The starting design is a nanobody that sits across two helices of the bacterial recombination protein RecR and the loops that follow them.

Target: MCSSLERDRNKICIVEQPQDILALEHTRIYKGLYHVLHGAISPTEGVGTNDIRIRELLERLRNNQVDEVILATNTNLEGEQTALYLNQLVSPLGIKLTRLARGLPFGTELEYADDVTLTRAIEGRQEF

Starting design: QVQLVESGGGVVQPGRSLRLSCAASGFGFGKEIMGWYRQAPGKQRELVASIRGRKGNTNYADSVKGRFTISRDNSKNTMYLQMNSLKPEDTAVYYCAKVEFSEEELISFYWGQGTQVTVSS

Here is the predicted structure of the unmutated complex.
């Protein structure tokens, strides 16, 4: 951030909490904008779509040129449900919807990874 | 009451162009979310292009980028889809739609009747 202030205003990364921004900014790889939901959909905790900042996101998408929305919700049940709901809202607008890649953590040995982890890593493979 | 009437479909050869129109009544375009969607036989209805907000922000499906252009004329309450370099895979029924978010942030659509576009030699 200190060496450049140019932001790609056509990309919005959706995070659950403000502190998630710090994690992503620390990498210095992401140069787009952020939208903070201040929560995640949780049926067990009674958190619905009206309890998080979804309405504000929709107005932002209505009023701005946005080419990509990046889902950076946590990799848990609530984050997954939130991501599925957001997909239903964003897809009809023709905005590219992407998700942080799920893959093998650095240093992972293949023979010790569980099946779900390997499946998601294979499904998320990228062209070299 | 919202009404959407599509026109401009037809049969054309590959590489040719068509311009679709969507005449709207019962609401003004200025800040609404509008789009063109298409449905080929045996397939799900898919987005082609959207236009939204006062600035007319647009997005396109990857399959049509660079070939199709969505536009609107707020004074005529009409939305257009200019389709250039048509391919056989563009064959579908094309629908004009208004996208509405409810008080509970549910998505709903107001659909036109559709207009057939057939691209074949």
């Amino acid at each position: 951030m200190c060496s450049s202030l140019e932001r790609d205003r056509n990309k919005i990364c959706i995070v659950e909490q403000p502190q998630d921004i710090l994690a992503l900014e620390h990498t210095r790889i992401y140069k787009g904008l952020y939208h903070v939901l201040h929560g995640a959909i949780s049926p067990t905790e009674g958190v619905g779509t009206n309890d998080i900042r979804i309405r504000e996101l929709l107005e932002r998408l209505r009023n701005n040129q946005v080419d990509e929305v990046i889902l950076a919700t946590n990799t848990n049940l609530e984050g997954e449900q939130t991501a599925l709901y957001l997909n239903q809202l964003v897809s009809p607008l023709g905005i590219k919807l992407t998700r942080l890649a799920r893959g093998l953590p650095f240093g992972t040995e293949l023979e010790y990874a569980d099946d779900v982890t390997l499946t998601r890593a294979i499904e998320g493979r990228q062209e070299f | 009451q919202v009404q959407l009437v599509e026109s401009g479909g037809g049969v054309v050869q590959p590489g040719r162009s068509l311009r679709l129109s969507c005449a709207a009544s019962g609401f003004g375009f200025g800040k609404e979310i509008m789009g063109w969607y298409r449905q080929a036989p045996g397939k799900q209805r898919e987005l082609v292009a959207s236009i939204r907000g006062r600035k007319g922000n647009t997005n396109y499906a990857d399959s049509v980028k660079g070939r199709f252009t969505i536009s609107r004329d707020n004074s005529k309450n009409t939305m257009y889809l200019q389709m250039n370099s048509l391919k056989p895979e563009d064959t579908a029924v094309y629908y004009c739609a208004k996208v509405e978010f409810s008080e509970e942030e549910l998505i709903s659509f107001y659909w036109g009747q559709g207009t057939q576009v057939t691209v074949s030699s």

Every structure and outcome here comes from comparing computer predictions, not from measurement. Numbering is sequential along each chain, not by an antibody scheme.

From CDR2, binder S50, R52, N57 and N59 hydrogen-bond to exposed target backbone at L61, N64, Q65, V66 and L93. From CDR3, F101, I107 and F109 cover a nonpolar patch of target L58, L89 and P92, while binder E105 forms a salt bridge with target R55. CDR1 meets target R62. Every mutation below is in the binder, and the parent is the best design so far.

Q: N57 hydrogen-bonds to target N64 and Q65, and I107 rests on target L89 and P92. True or false: N57Y with I107L strengthens predicted binding.

A: True, predicted binding improves, and both carry forward. Y57 lies along target N63, N64 and Q65, bonding to the N63 backbone, while L107 keeps the same partners. The ring's broader coverage may help, but neither mutation is tested alone.

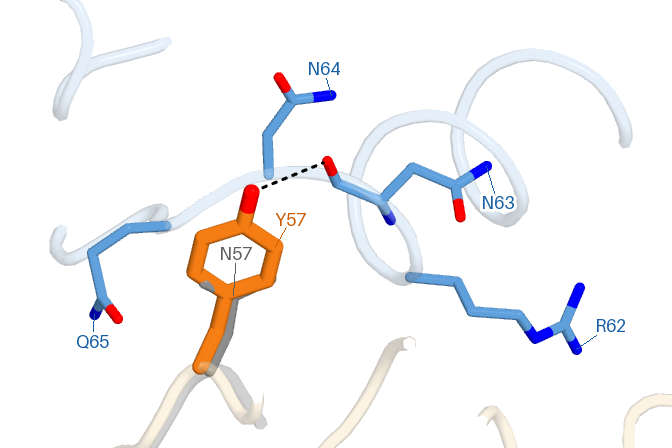
N57Y beside target R62 to Q65, with the old side chain gray, the new one orange and target residues blue. Dashes in these pictures mark polar contacts in a single prediction; the description keeps to bonds found in a majority of the models.

Q: S50 hydrogen-bonds to the backbone of target L93, and Y57 covers target N63 to Q65. What does S50V with Y57N do to affinity?

A: Nothing meaningful; predicted affinity holds steady, and the parent stays. V50 trades the bond for nonpolar contact with target L93, and N57 bonds to the backbone of target N63 and N64. Gains and losses may cancel.

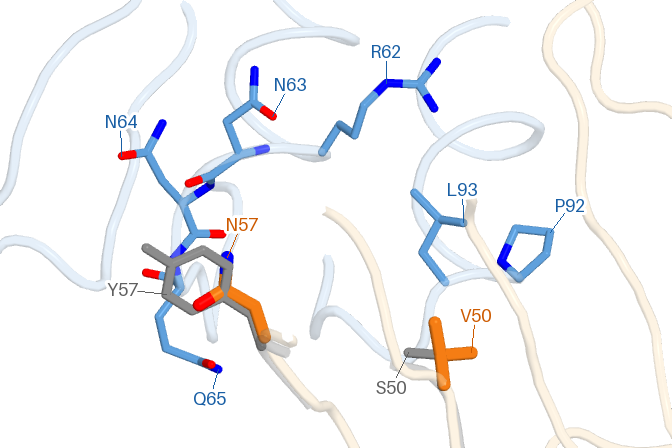
Y57N and S50V with target N63, N64, Q65 and L93.

Q: Y57 covers target N63 to Q65, N59 bonds to target V66, V99 grazes target L93, and E105 meets target T49, N50 and Y85. If we introduce Y57R, N59L, V99I and E105Q, should we expect improvement?

A: No, expect a large decline. The variant cannot be placed reliably on the target, so no contacts identify the cause.

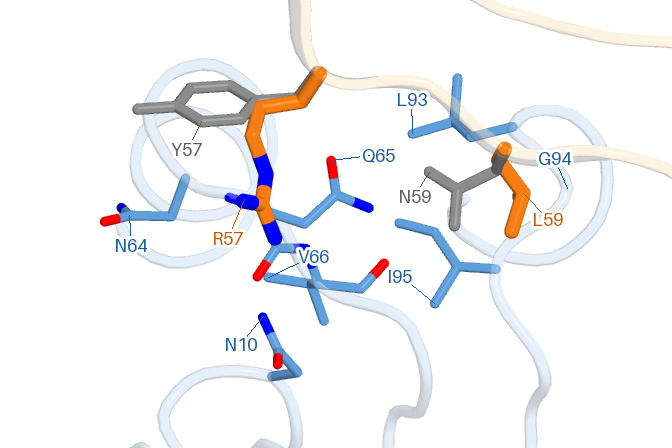
Y57R and N59L laid onto the parent's pose, near target Q65, V66 and G94.

Q: S50 bonds to target L93, and R52 to target L61 and N64. G53 brushes target R62, and E104 has no steady partner. Briefly: S50M, R52I, G53E, E104V and binding?

A: They greatly impair predicted binding, leaving no dependable pose. Methionine and isoleucine cannot donate the side-chain hydrogen bonds of serine and arginine, a plausible but unproven cause.

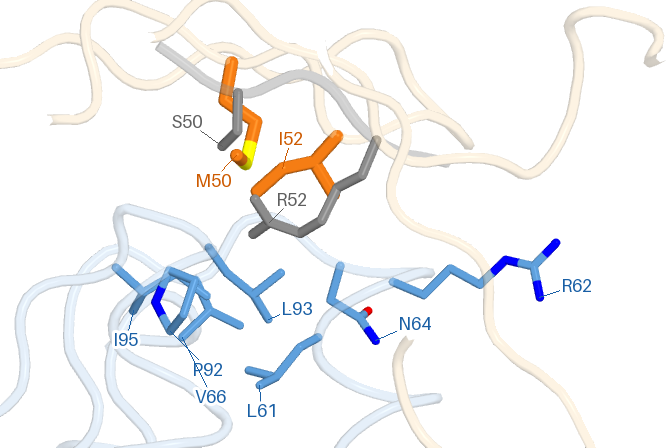
R52I and S50M near target L61, N64 and L93.

Q: The backbone of T58 bonds to target Q65, and F101 lies against target L58 and L89. Does T58A with F101I improve or worsen binding?

A: Neither; the prediction looks neutral, and the parent stays. I101 touches target L58, E59 and R62, while A58 only grazes target Q65. Contacts come and go elsewhere too, perhaps balancing out.

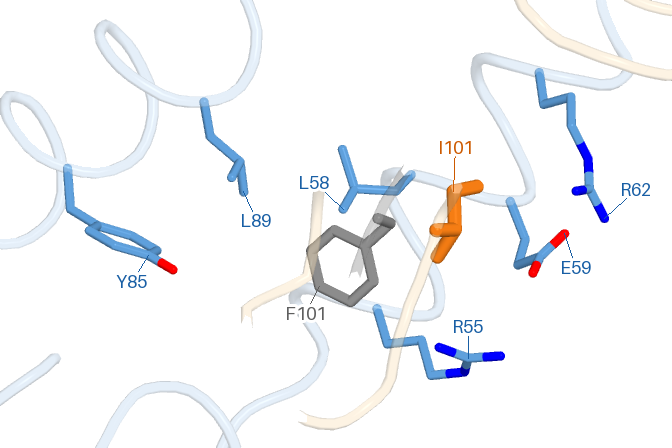
F101I among target L58, E59, R62 and L89.

Q: R52 bonds to target L61 and N64, G53 brushes target R62, Y57 covers target N63 to Q65, and F101 touches target L58 and L89. True or false: R52Y, G53I, Y57F and F101M together would cost binding.

A: True, much predicted binding is lost, and no reliable pose emerges. Losing arginine's bonds or crowding the glycine site could be responsible, but the four changes cannot be separated.

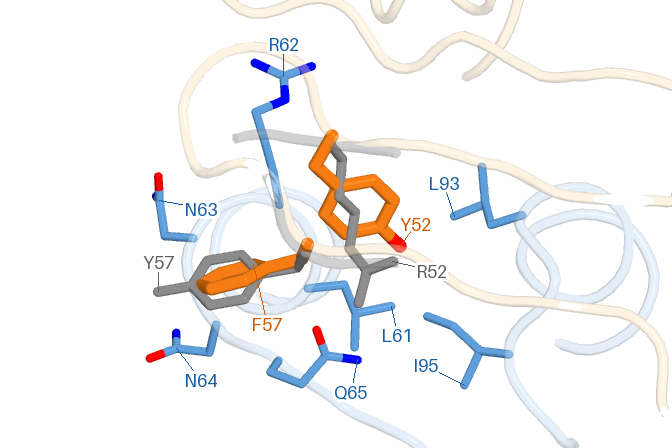
R52Y and Y57F beside target L61 to Q65.

Q: S50 bonds to the backbone of target L93, and T58 uses its own backbone to reach target Q65. True or false: S50M with T58L strengthens predicted binding.

A: False; predicted binding gets far weaker, with the placement uncertain. Both variants carrying S50M fare badly, whereas valine seems tolerated, so space at position 50 may be limited. T58L could also contribute.

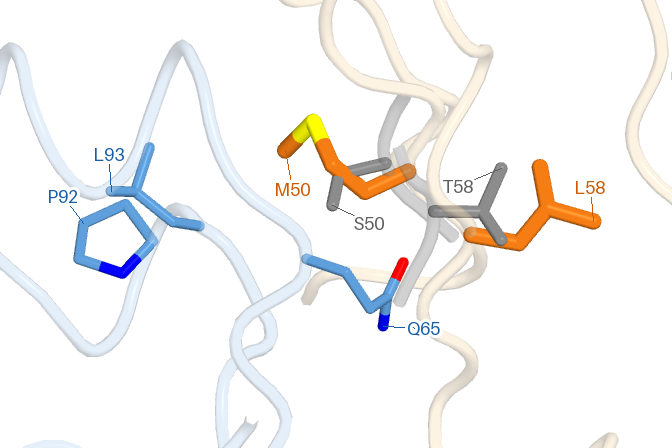
S50M and T58L with target Q65, P92 and L93.

Q: F101 touches target L58 and L89. E105 leans on target T49 and N50, and its backbone bonds to target Y85. What does F101I with E105G do to affinity?

A: It raises predicted affinity, giving a new parent. I101 again meets target L58, E59 and R62, and G105 keeps the backbone bond. Binder E104 gains a backbone bond to target T49, and L107 reaches target L58, though Y57 loses its hydrogen bond. Since F101I is neutral alongside T58A, glycine may be helping the loop settle, but that is an inference.

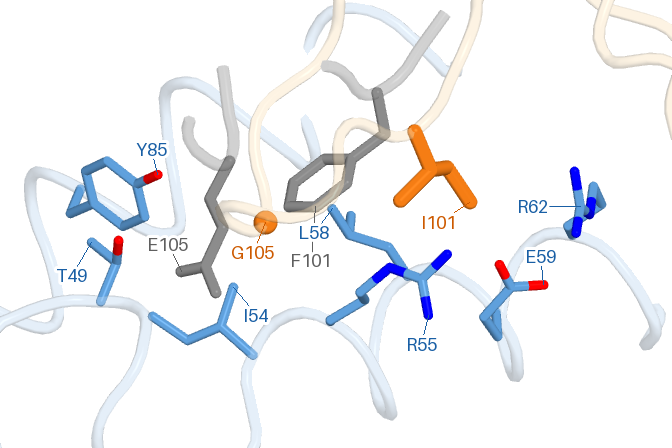
F101I and E105G with target T49, L58, R62 and Y85.

Q: Y57 lies along target N63 to Q65, and F109 rests on target P92. If we introduce Y57G and F109Q, should we expect improvement?

A: No, expect a steep decline, with no trustworthy pose. Removing two aromatic rings probably strips useful packing from both sites.

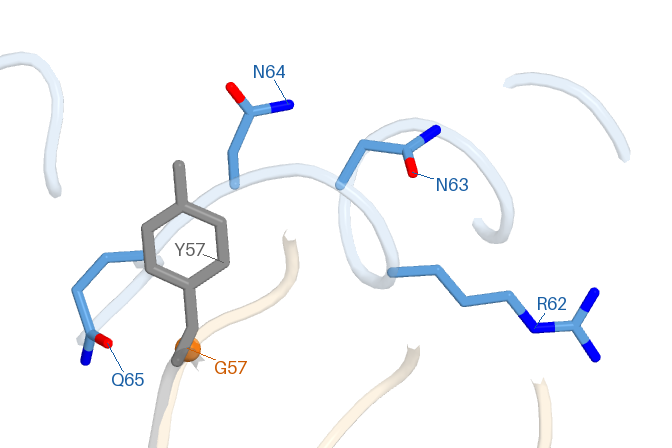
Y57G beside target R62 to Q65.

Q: K31 hardly reaches target R62, and L106 sits against target Y85. Briefly: K31D, L106H and binding?

A: They improve predicted binding, and both are kept. D31 forms a salt bridge with target R62, while H106 hydrogen-bonds to target Y85 and touches T49. Replacing like charges with opposite ones plausibly helps, though the histidine may too.

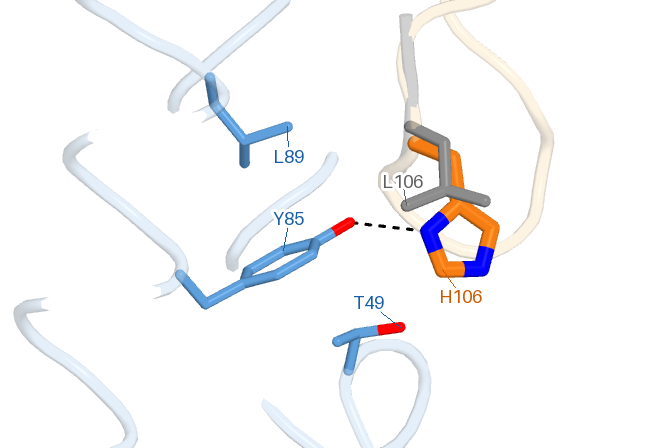
L106H with target T49, Y85 and L89.

Q: G30 has no steady partner, while E104 touches target N50 and bonds through its backbone to target T49. Does G30S with E104R improve or worsen binding?

A: Neither; predicted binding is about level, so the parent stays. S30 finds no lasting contact, and R104 repeats the glutamate's. A backbone bond needs no particular charge, which may explain the tolerance.

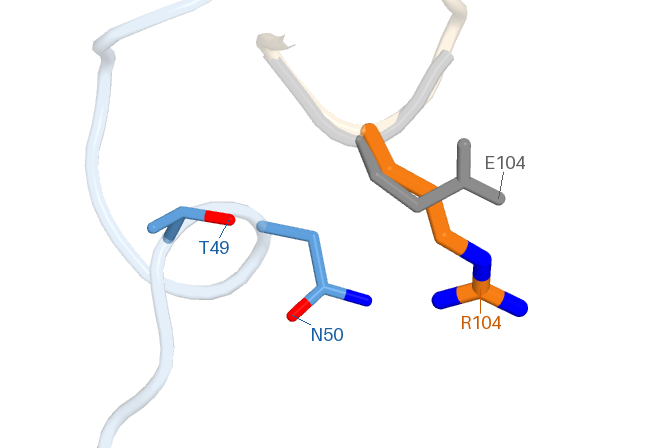
E104R beside target T49 and N50.

Q: R52 bonds to the backbone of target L61 and N64 and touches R62, while binder T58 bonds to target Q65. True or false: R52N with T58Y would cost binding.

A: True, the predicted loss is large, and the binder shifts position. N52 now bonds to the backbone of target L93, Y58 skims target G94, and D31 loses its salt bridge. Asparagine is probably too short to replace the arginine anchor, although T58Y may share responsibility.

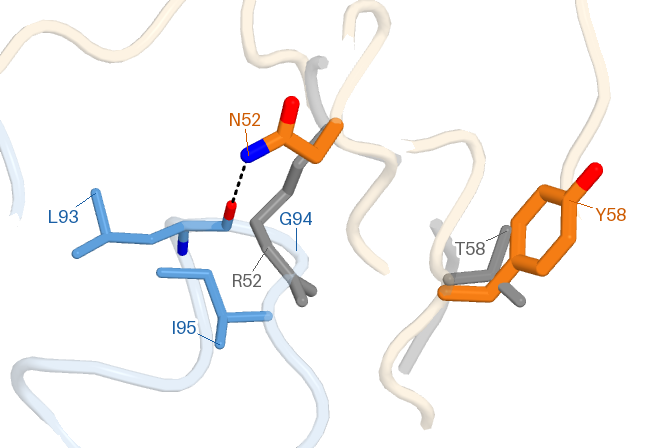
R52N and T58Y near target L93, G94 and I95, with the parent laid onto the variant's pose.

Q: Y57 covers target N63 to Q65, and L107 touches target L58, L89 and P92. True or false: Y57S with L107W strengthens predicted binding.

A: False; predicted binding gets weaker. S57 bonds to the backbone of target N64 and Q65, and W107 adds contact with target L93 and a bond to the L89 backbone. Yet binder Y37, E104 and H106 each lose packing, so the bulky tryptophan may displace other parts of the interface.

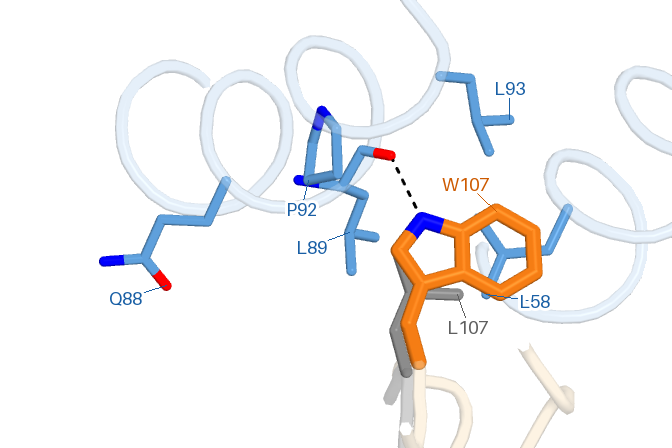
L107W among target L58, L89, P92 and L93.

Q: I101 touches target L58, E59 and R62, while H106 meets target T49 and bonds to target Y85. What does I101N with H106M do to affinity?

A: It lowers predicted affinity. N101 retains only target L58, and M106 touches target Y85 without a hydrogen bond. Either the reduced packing or the missing bond could matter.

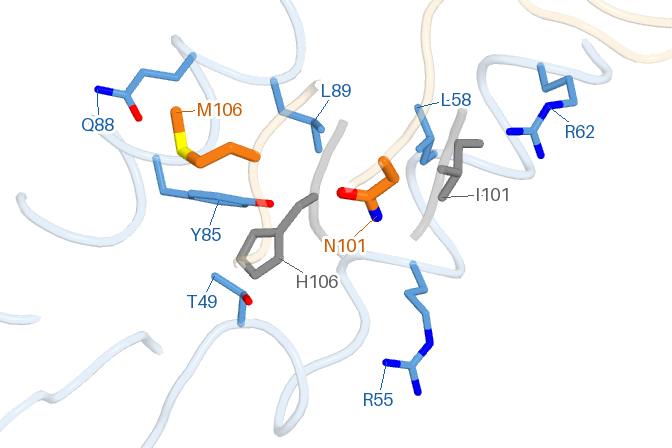
I101N and H106M with target T49, L58, R62 and Y85.

Q: G28 has no steady partner, N59 bonds to target V66 and touches G94, S102 grazes target R55, and E104 meets target T49 and N50. If we introduce G28T, N59V, S102G and E104R, should we expect improvement?

A: Yes, improvement is expected, and all four carry forward. V59 keeps target G94 but gives up the hydrogen bond, and the other three positions keep their roles. Binder R52 gains target I95 and L107 gains target L93, while framework Y37 and L47 lose packing. A subtle reseating may help, but the contacts do not clearly explain the gain.

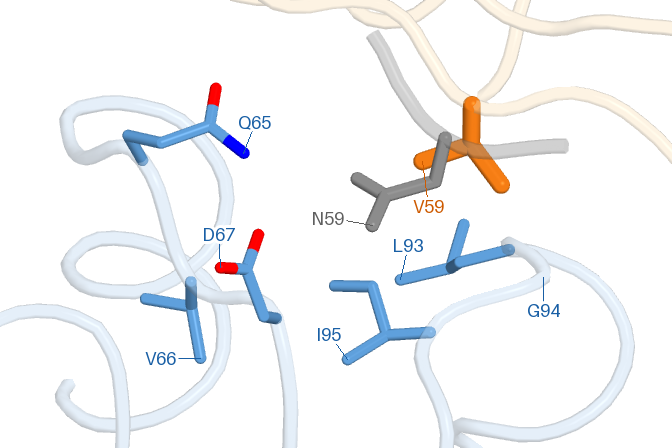
N59V near target V66, G94 and I95.

Q: Y57 spans target N63 to Q65, and R104 meets target T49 and N50. Briefly: Y57Q, R104N and binding?

A: They impair predicted binding. N104 preserves the arginine's contacts, but Q57 touches only target Q65, making lost coverage of that loop the likelier cause.

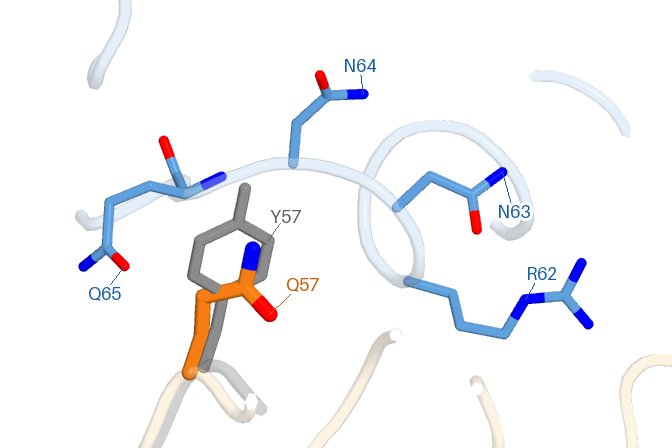
Y57Q beside target R62 to Q65.

Q: D31 pairs with target R62, R104 meets target T49 and N50, H106 now only skims target L58, Y85 and L89, and L107 nestles against target L58, L89 and L93. Do D31S, R104D, H106Y and L107Y improve or worsen binding?

A: They worsen predicted binding greatly, and the pose is unresolved. Losing the salt bridge and crowding the leucine patch are both plausible reasons, neither isolated.

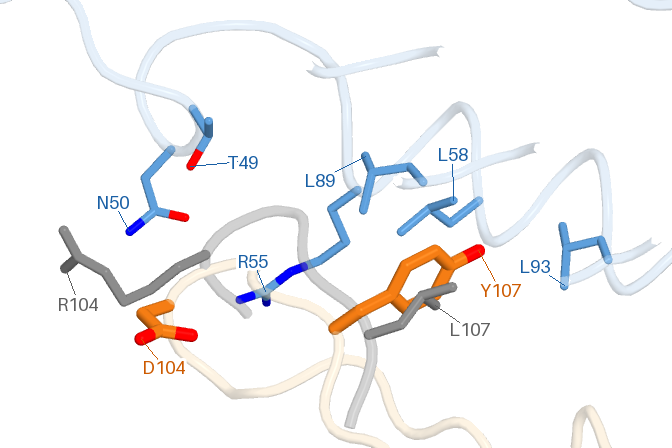
L107Y and R104D with target T49, N50, L58, L89 and L93.

The best design overall is therefore the parent from trial 15, carrying G28T, K31D, N57Y, N59V, F101I, S102G, E104R, E105G, L106H and I107L. It is predicted to bind far better than the start, with a confidently modelled interface.

Final design: QVQLVESGGGVVQPGRSLRLSCAASGFTFGDEIMGWYRQAPGKQRELVASIRGRKGYTVYADSVKGRFTISRDNSKNTMYLQMNSLKPEDTAVYYCAKVEIGERGHLSFYWGQGTQVTVSS

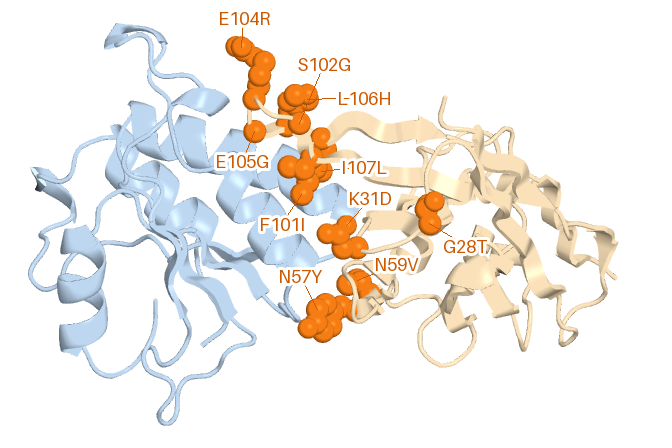
The final complex, target pale blue and binder pale orange, with side chains that differ from the start as orange spheres.

What, then, does this target want? At its exposed backbone, the predictions favor a long hydrogen-bond donor at binder position 52, namely arginine, with a small residue at 50. They favor tyrosine at 57 across target N63 to Q65, though asparagine holds level in one pairing, and aspartate at 31 opposite target R62. On the nonpolar patch, they favor medium aliphatic side chains at binder 101 and 107, with F109 on target P92. Binder 104 and 105 hydrogen-bond through their backbones, with either charge tolerated at 104 and glycine suiting 105.

Because mutations come in groups, the cautions are inferences. The predictions disfavor replacing binder R52, putting methionine at 50 or large aromatics at 107, making 101 or 109 polar, and trading Y57 for glycine, serine, glutamine or arginine. They favor a fit across the whole site over added hydrogen bonds at any one spot.